Designing a minibinder for a Hymenobacter DUF1330 protein

The chemical problem at this site is that aromatic and aliphatic side chains lie among acids, amides and exposed loop backbone. A binder has to cover the nonpolar parts without stripping water from polar groups and leaving them unpaired. The target is a DUF1330 domain-containing protein from Hymenobacter.

Target sequence: MLDTPPDLRLDAIVAAAAALPAEQPVVMLNLLRYRAQAAYNAPTTEPPLTGQQAFQAYVDAFLQYNDPAEFTIVFQGTAQAQLAGLPGEQWDAVALVEYRNLGVFRRWVESEFYINQVAPIRRAALADWRLLLLTRPSTQGEADTGYLRGLTAQETNY

Starting binder: MRRRRRELTEEEFRQFAIRLPMYAGLSEEEAVEVYERARREYGKEAVNTNPFEFLIDLARRKRREQQ

Here is the predicted structure of the unmutated complex.
């Protein structure tokens, strides 16, 4: 069996869209493990790219497609050591990308460009991948930050 | 929420594809040359169907011929 990273779970995306407010900002946590050599389905023999080199094409495709006003790279990091994990578990990099809402992410991954051009690059570049949808702690209604907690107190008695 | 379909224009797609040879180690100028030559010799449809595999292969062949 080919060493193929997991694909996006479309049913999970649909379920998340139904469960979240339409304008809820979301953060996508990416765990990345690069292939030593990119696995693309070319019939010709040539020196292959590394998985990491191929993944740069994935990043460039993301930047070409997405409007920078609709996302933020919250964090990028290179893994230096796996201090806890399952036997054989290994990751090379982490990226946290915040989208203005889940709709922005869906437009990207549901595009013909992503499906036909970009997803194959991801599969060629990565030996393994995890994508976890996150939300930041709520700043509305629960007053979970000091700023919002202060505003709530002002509303109560000023 | 507004759900919009967005696909790349032909020019946006060209900007994506023209950079692909750079990932094989070519300069930007060399990558443009590989892309434009591929378009002339094989046609737009051939290049655009699977530009990642197609252009990377051409780029690496070009580098080997130059060494």
């Amino acid at each position: 069996m080919l060493d193929t990273p997991p694909d996006l779970r479309l049913d999970a995306i649909v379920a998340a869209a139904a469960a979240l407010p339409a304008e809820q900002p979301v953060v996508m946590l990416n765990l990345l493990r690069y292939r030593a050599q990119a696995a693309y389905n070319a019939p010709t023999t040539e020196p292959p790219l590394t998985g990491q080199q191929a993944f740069q094409a994935y990043v460039d495709a993301f930047l070409q497609y997405n409007d920078p006003a609709e996302f933020t790279i919250v964090f990028q990091g290179t893994a230096q050591a796996q201090l806890a994990g399952l036997p054989g578990e290994q990751w090379d990099a982490v990226a946290l990308v915040e989208y203005r809402n889940l709709g922005v992410f869906r437009r990207w991954v549901e595009s013909e460009f992503y499906i036909n051009q970009v997803a194959p690059i991801r599969r060629a570049a990565l030996a393994d991948w995890r994508l976890l949808l996150l939300t930041r702690p709520s700043t509305q209604g629960e007053a979970d930050t000091g700023y919002l907690r202060g505003l709530t107190a002002q509303e109560t008695n000023y | 929420m507004r759900r919009r379909r967005r696909e790349l224009t032909e020019e946006e797609f060209r900007q994506f594809a023209i950079r692909l040879p750079m990932y094989a180690g070519l300069s930007e100028e060399e990558a443009v040359e590989v892309y434009e030559r591929a378009r002339r010799e094989y046609g737009k449809e051939a290049v655009n169907t699977n530009p990642f595999e197609f252009l990377i292969d051409l780029a690496r062949r070009k580098r080997r011929e130059q060494q």

All structures and binding outcomes here are computed, and none has been checked by experiment.

1. E7D+E53D shortens two glutamates of the starting binder. Glu7 hydrogen-bonds to the backbone of target Glu112 and Phe113, while Glu53 rests on target Tyr40 and bonds to the backbone of Asn41. The pair is predicted to be strongly deleterious, and no reliable binding pose emerges. Aspartate keeps the charge, so lost reach at one or both sites is the likely cause.

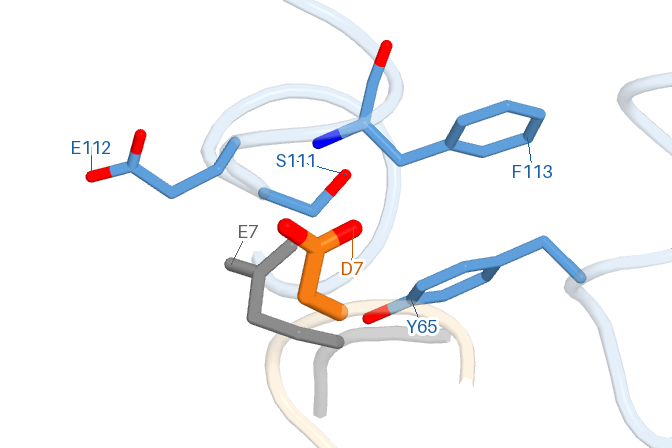
E7D is shown with the old side chain in gray, the new one in orange, and target Tyr65, Ser111, Glu112 and Phe113 in blue. Dashes in these pictures mark polar contacts in a single prediction; only those that persist from model to model count as bonds in the text.

2. F13S removes a binder ring that lies against target Phe113 and Gln117. By the score, this design is inferior to the start. Ser13 makes no lasting contact, probably because it is too short to span the gap.

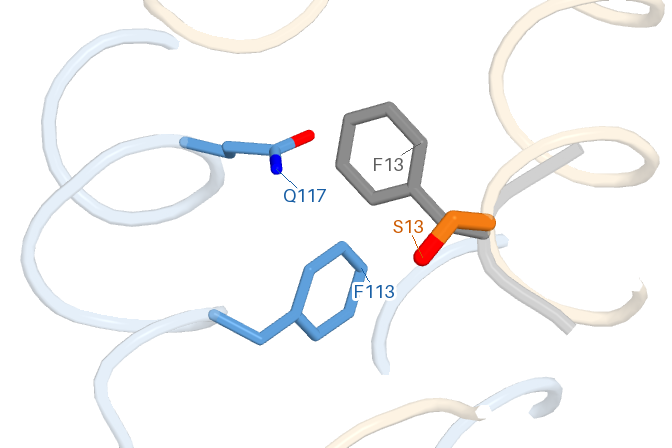
F13S is shown beside target Phe113 and Gln117.

3. M1G+F16M+E53R changes binder Met1, which touches target Ala22; Phe16, which sits against target Ala61, Phe113 and Ile121; and Glu53, the partner of target Asn41. The result is far inferior by the score. The binder cannot be placed with confidence, so the lost ring and the reversed charge are only suspects.

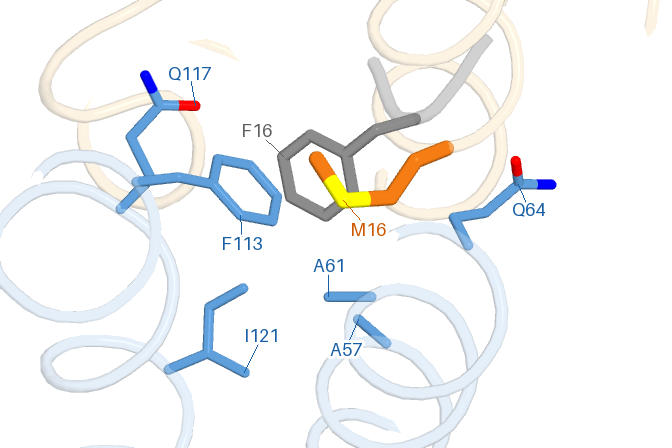
F16M is shown among target Ala57, Ala61, Gln64, Phe113, Gln117 and Ile121.

4. A24L+R64I puts branched hydrophobic side chains at binder Ala24, which grazes target Leu49, and Arg64, which has no stable contact. The combination is predicted to be deleterious, so the start remains the best design so far. No dependable pose is found, and the sparse original contacts do not explain why.

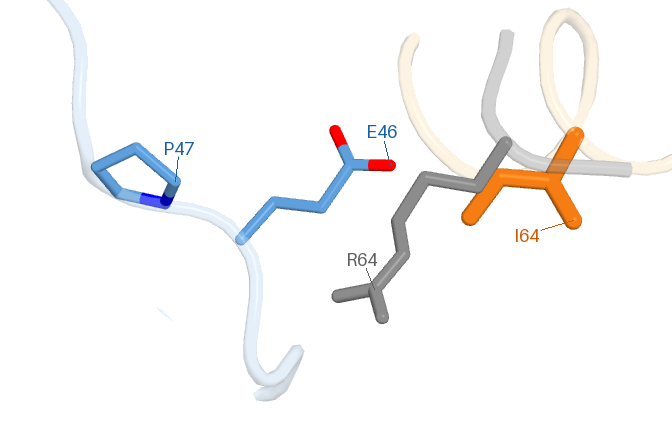
R64I is shown with target Glu46 and Pro47.

5. F13Q+T49S+F54L replaces the binder ring next to target Phe113 and Gln117, along with Thr49, which brushes target Gln117, and Phe54, which makes no steady contact. This design is superior by the score, and all three substitutions carry forward. Gln13 hydrogen-bonds to target Gln117, Ser49 skims target Asn116, and Leu54 stays off the interface. Pairing two amides plausibly helps, though the credit cannot be assigned to one substitution.

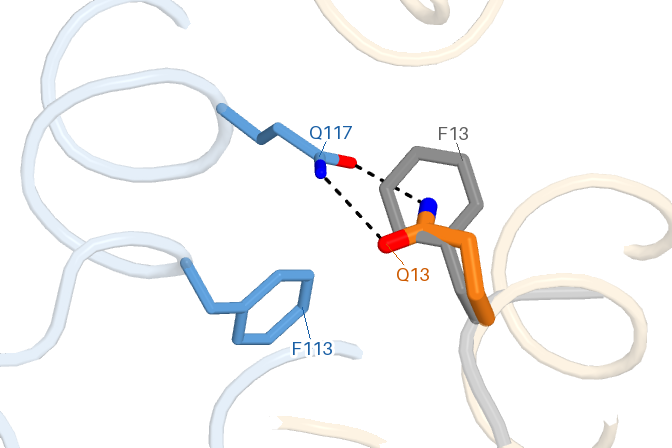
F13Q is shown with target Phe113 and Gln117.

6. N48I+F52M+R60E alters three contacting binder residues. Asn48 bonds through its backbone to target Gln117, Phe52 nestles among target Tyr40, Leu49, Ala54, Ala57 and Ile121, and Arg60 lies along target Glu46 while bonding to the backbone of Pro47. The predicted effect is strongly deleterious, with no trustworthy pose. Methionine may fill the pocket poorly, or Glu60 may repel target Glu46.

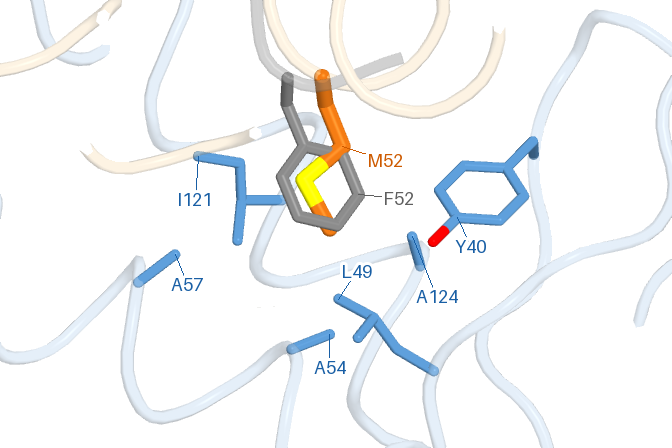
F52M is shown among target Tyr40, Leu49, Ala54, Ala57, Ile121 and Ala124.

7. E7R+E53W replaces binder Glu7, bonded to the backbone of target Glu112 and Phe113, and Glu53, which at this stage rests only on target Tyr40. The design is far inferior by the score and has no convincing pose. Neither new side chain can accept hydrogen bonds from backbone NH groups as a carboxylate does, which may be the trouble.

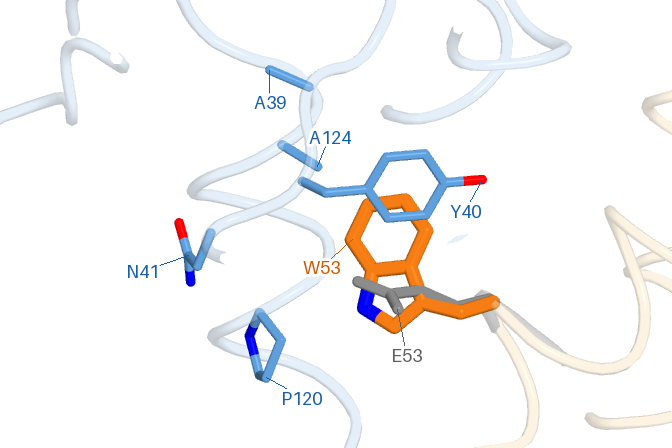
E53W is shown near target Ala39, Tyr40, Asn41, Pro120 and Ala124.

8. F52Y+R61G adds a hydroxyl to binder Phe52 in its nonpolar pocket and removes the side chain of Arg61, which lightly touches target Pro43 and Glu46. Together they are predicted to be strongly deleterious, and the binder's placement becomes uncertain. Burying an unpaired hydroxyl could be costly, but glycine could also loosen the helix that carries both positions.

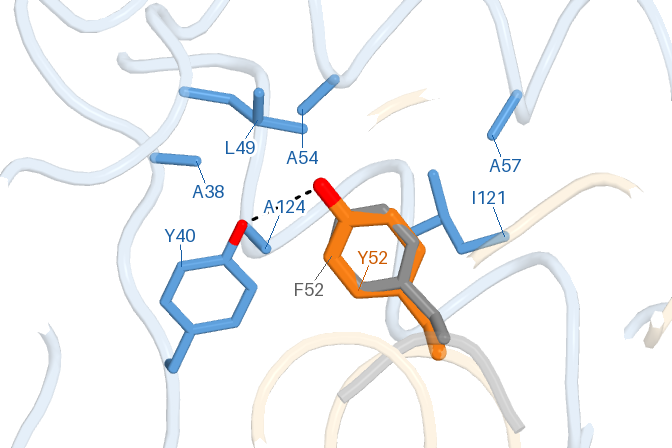
F52Y is shown among target Tyr40, Leu49, Ala54, Ala57 and Ile121.

9. Y23R exchanges a tyrosine in the binder's first helix that lies across target Gln56, Ala57 and Asp60, hydrogen-bonding to Asp60 and the backbone of Gln56. The design is far superior by the score and becomes the best design so far. Arg23 stays against target Gln56 and forms a salt bridge with Asp60, which binder Phe16 now also touches. A positive partner probably suits this acid better than a neutral hydroxyl does.

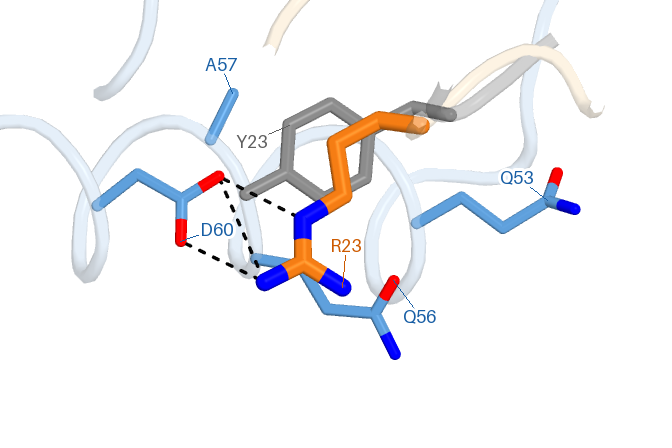
Y23R is shown with target Gln53, Gln56, Ala57 and Asp60.

10. R6F replaces a binder loop arginine that bonds to the backbone of target Gln64 and Tyr65 and leans on Tyr65 and Arg107. The substitution is predicted to be deleterious. Phe6 keeps a main-chain bond to target Tyr65 and contact with Arg107, but its ring cannot donate hydrogen bonds to backbone carbonyls, which likely accounts for the loss.

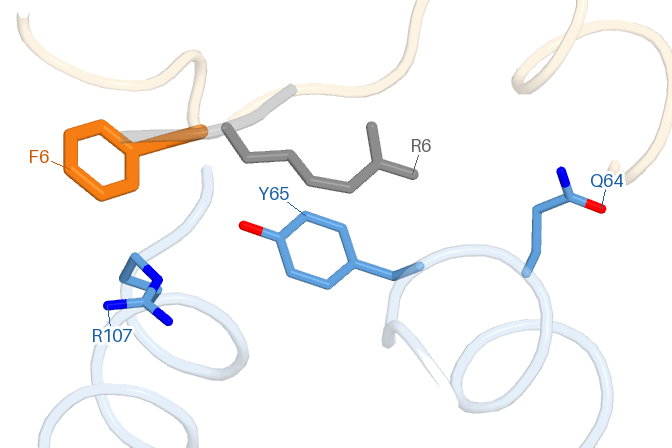
R6F is shown beside target Gln64, Tyr65 and Arg107.

11. R4Q+N48T changes binder Arg4, in slight contact with target Arg107, and Asn48, whose backbone bonds to target Gln117. The pair is predicted to be neutral and is not kept. Gln4 has no persistent contact, and Thr48 preserves the bond. This tolerance makes sense if one contact is marginal and the other needs only the main chain.

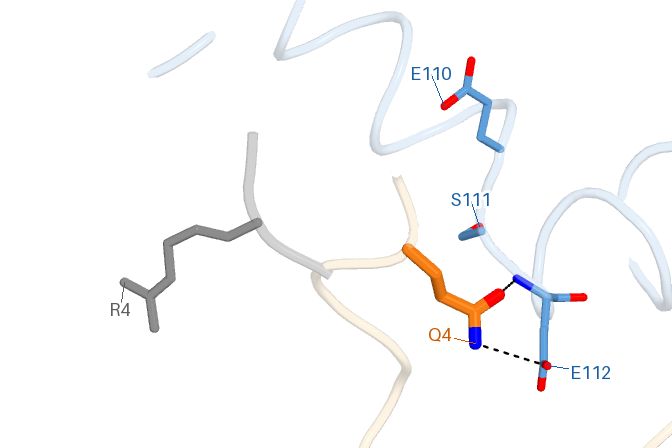
R4Q is shown near target Glu110, Ser111 and Glu112, with the old binder laid onto the new pose.

12. R23I+A24Y replaces binder Arg23, salt-bridged to target Asp60, and enlarges Ala24 at the edge of target Leu49. By the score it is about level with the best design so far, which stays in place. Ile23 contacts target Leu49, Gln53, Gln56 and Ala57, and Tyr24 covers target Pro48 and Leu49. The added packing may offset losing both the salt bridge and binder Arg60's bond to target Pro47.

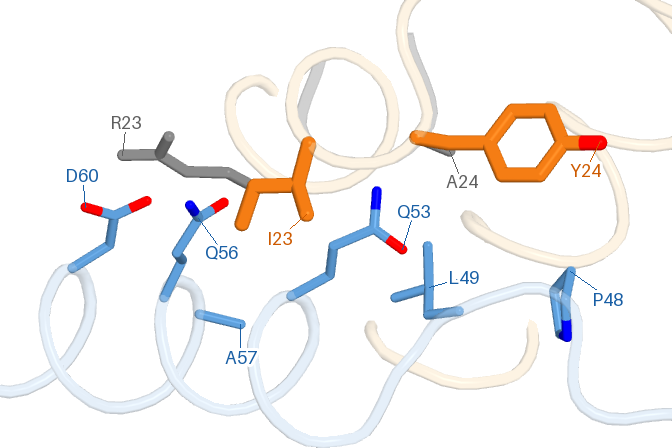
R23I+A24Y is shown with target Pro48, Leu49, Gln53, Gln56, Ala57 and Asp60.

13. R3K+R6L changes binder Arg3, which pairs with target Glu110 close to Arg106, and Arg6, the donor to the backbone of target Gln64 and Tyr65. This design is inferior by the score. Lys3 only grazes target Arg107, Leu6 makes backbone-to-backbone bonds with target Glu112 and Phe113, and binder Arg5 takes over at target Tyr65. The loop appears to shift, and its new contacts presumably do not repay those it loses.

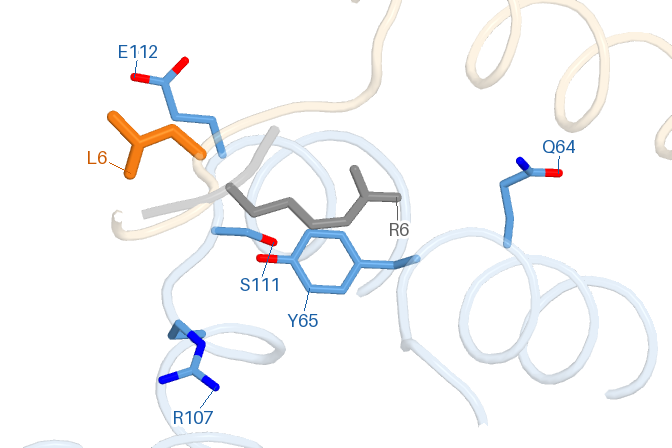
R6L is shown with target Gln64, Tyr65, Arg107, Ser111 and Glu112.

14. P21A+A24G alters the binder's first helix at Pro21, which has no regular target contact, and Ala24, which just reaches target Leu49. The pair is predicted to be beneficial, and both substitutions are kept. Neither new residue holds a contact, but binder Arg23 gains a hydrogen bond to target Gln56. The effect is probably indirect, perhaps a helix that settles better without proline, although neither change is tried alone.

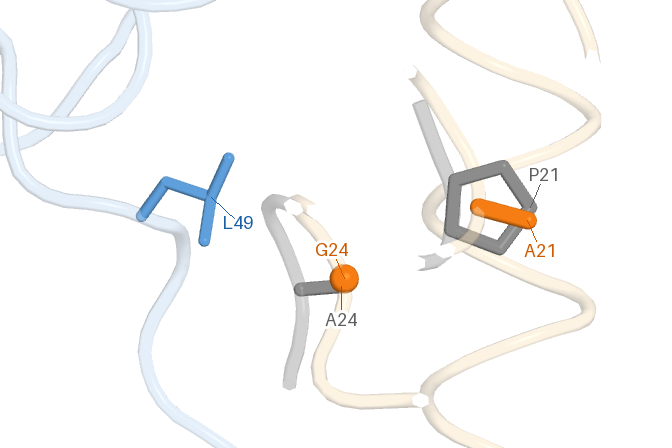
P21A+A24G is shown with target Leu49.

15. E7R+R23I+E53V replaces the two binder glutamates that bond to target backbone, plus Arg23, which engages target Gln56 and Asp60. The outcome is far inferior by the score. Arg7 forms a salt bridge with target Glu112, Ile23 meets target Gln56 and Ala57, and Val53 meets target Tyr40 and Ala42. The glutamates' hydrogen bonds disappear, as do the salt bridges of binder Arg3 and Arg23, and the new contacts apparently cannot compensate.

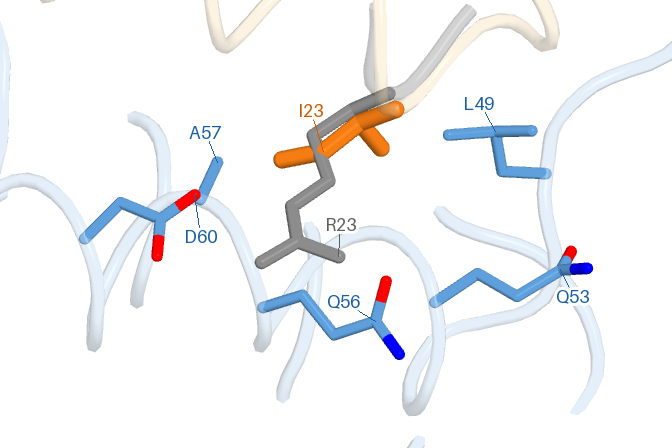
R23I is shown among target Leu49, Gln53, Gln56, Ala57 and Asp60.

16. E53R reverses the charge of the binder residue that rests on target Tyr40 and Asn41 and bonds to the latter's backbone. On its own, it is predicted to be strongly deleterious. Arg53 still touches target Tyr40 but bonds to the backbone of Pro43 instead. This suggests that the loop prefers an acceptor of glutamate's length, consistent with the designs containing aspartate, tryptophan or valine here.

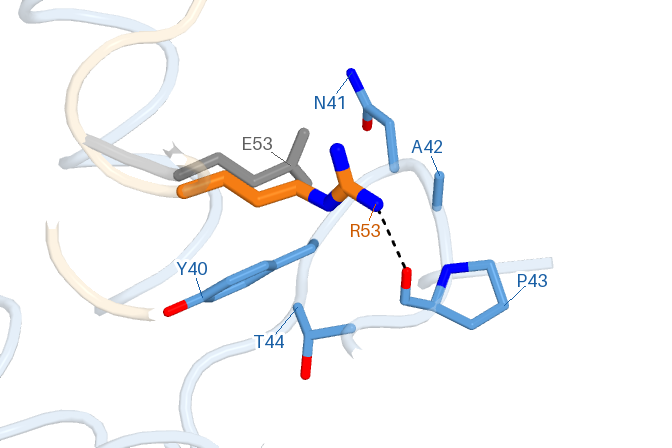
E53R is shown beside target Tyr40, Asn41, Ala42, Pro43 and Thr44.

17. Q13N removes one methylene from the binder glutamine that hydrogen-bonds to target Gln117. The design is inferior by the score. Asn13 scarcely reaches that residue, and the bond is lost. As with serine, the likely problem is length, since both phenylalanine and glutamine span the gap.

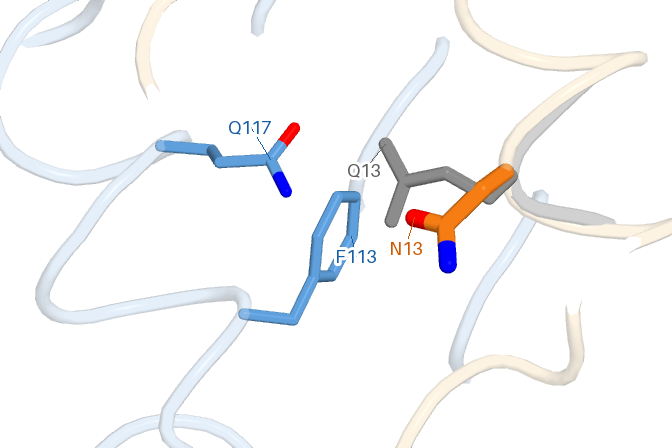
Q13N is shown with target Phe113 and Gln117.

The best design overall is design 14, which carries F13Q+P21A+Y23R+A24G+T49S+F54L. It is far superior to the start by the score, and its interface is modeled with confidence.

Final binder: MRRRRRELTEEEQRQFAIRLAMRGGLSEEEAVEVYERARREYGKEAVNSNPFELLIDLARRKRREQQ

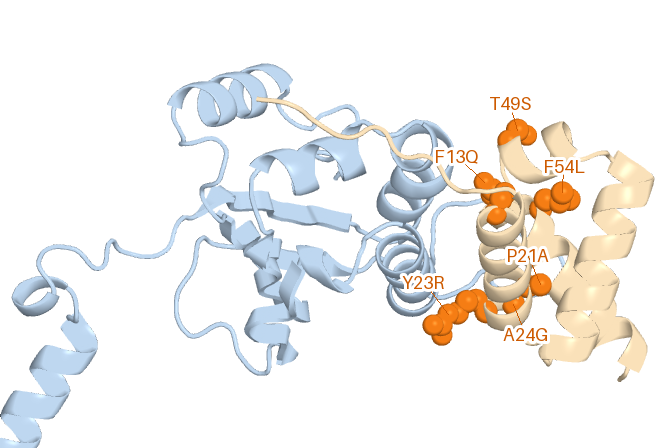
The final complex is shown with the target in pale blue, the binder in pale orange, and the side chains that differ from the start as orange spheres.

The predictions favor a binder with nonpolar central contacts and long polar side chains around them. Single substitutions give the clearest support to four binder residues: Arg23 against target Asp60 and Gln56, Glu53 at the backbone of target Asn41, Arg6 at the backbone of target Gln64 and Tyr65, and a residue at position 13 long enough to reach target Gln117, such as glutamine. Isoleucine at binder position 23 with tyrosine at 24 is a roughly equal alternative.

Evidence from combined substitutions is less direct, but it favors keeping binder Phe52 in the pocket between target Tyr40 and Ile121, Phe16 against target Ala61 and Phe113, Glu7 at the backbone of target Glu112 and Phe113, and Arg3 and Arg60 near target Glu110 and Glu46, respectively. It also favors Ala21 together with Gly24 in the binder's first helix. The changes to avoid, on these predictions, are shortening side chains that must reach a partner, replacing those that bond to target backbone with hydrophobic ones, and reversing their charge, even when a nearby target side chain offers a salt bridge.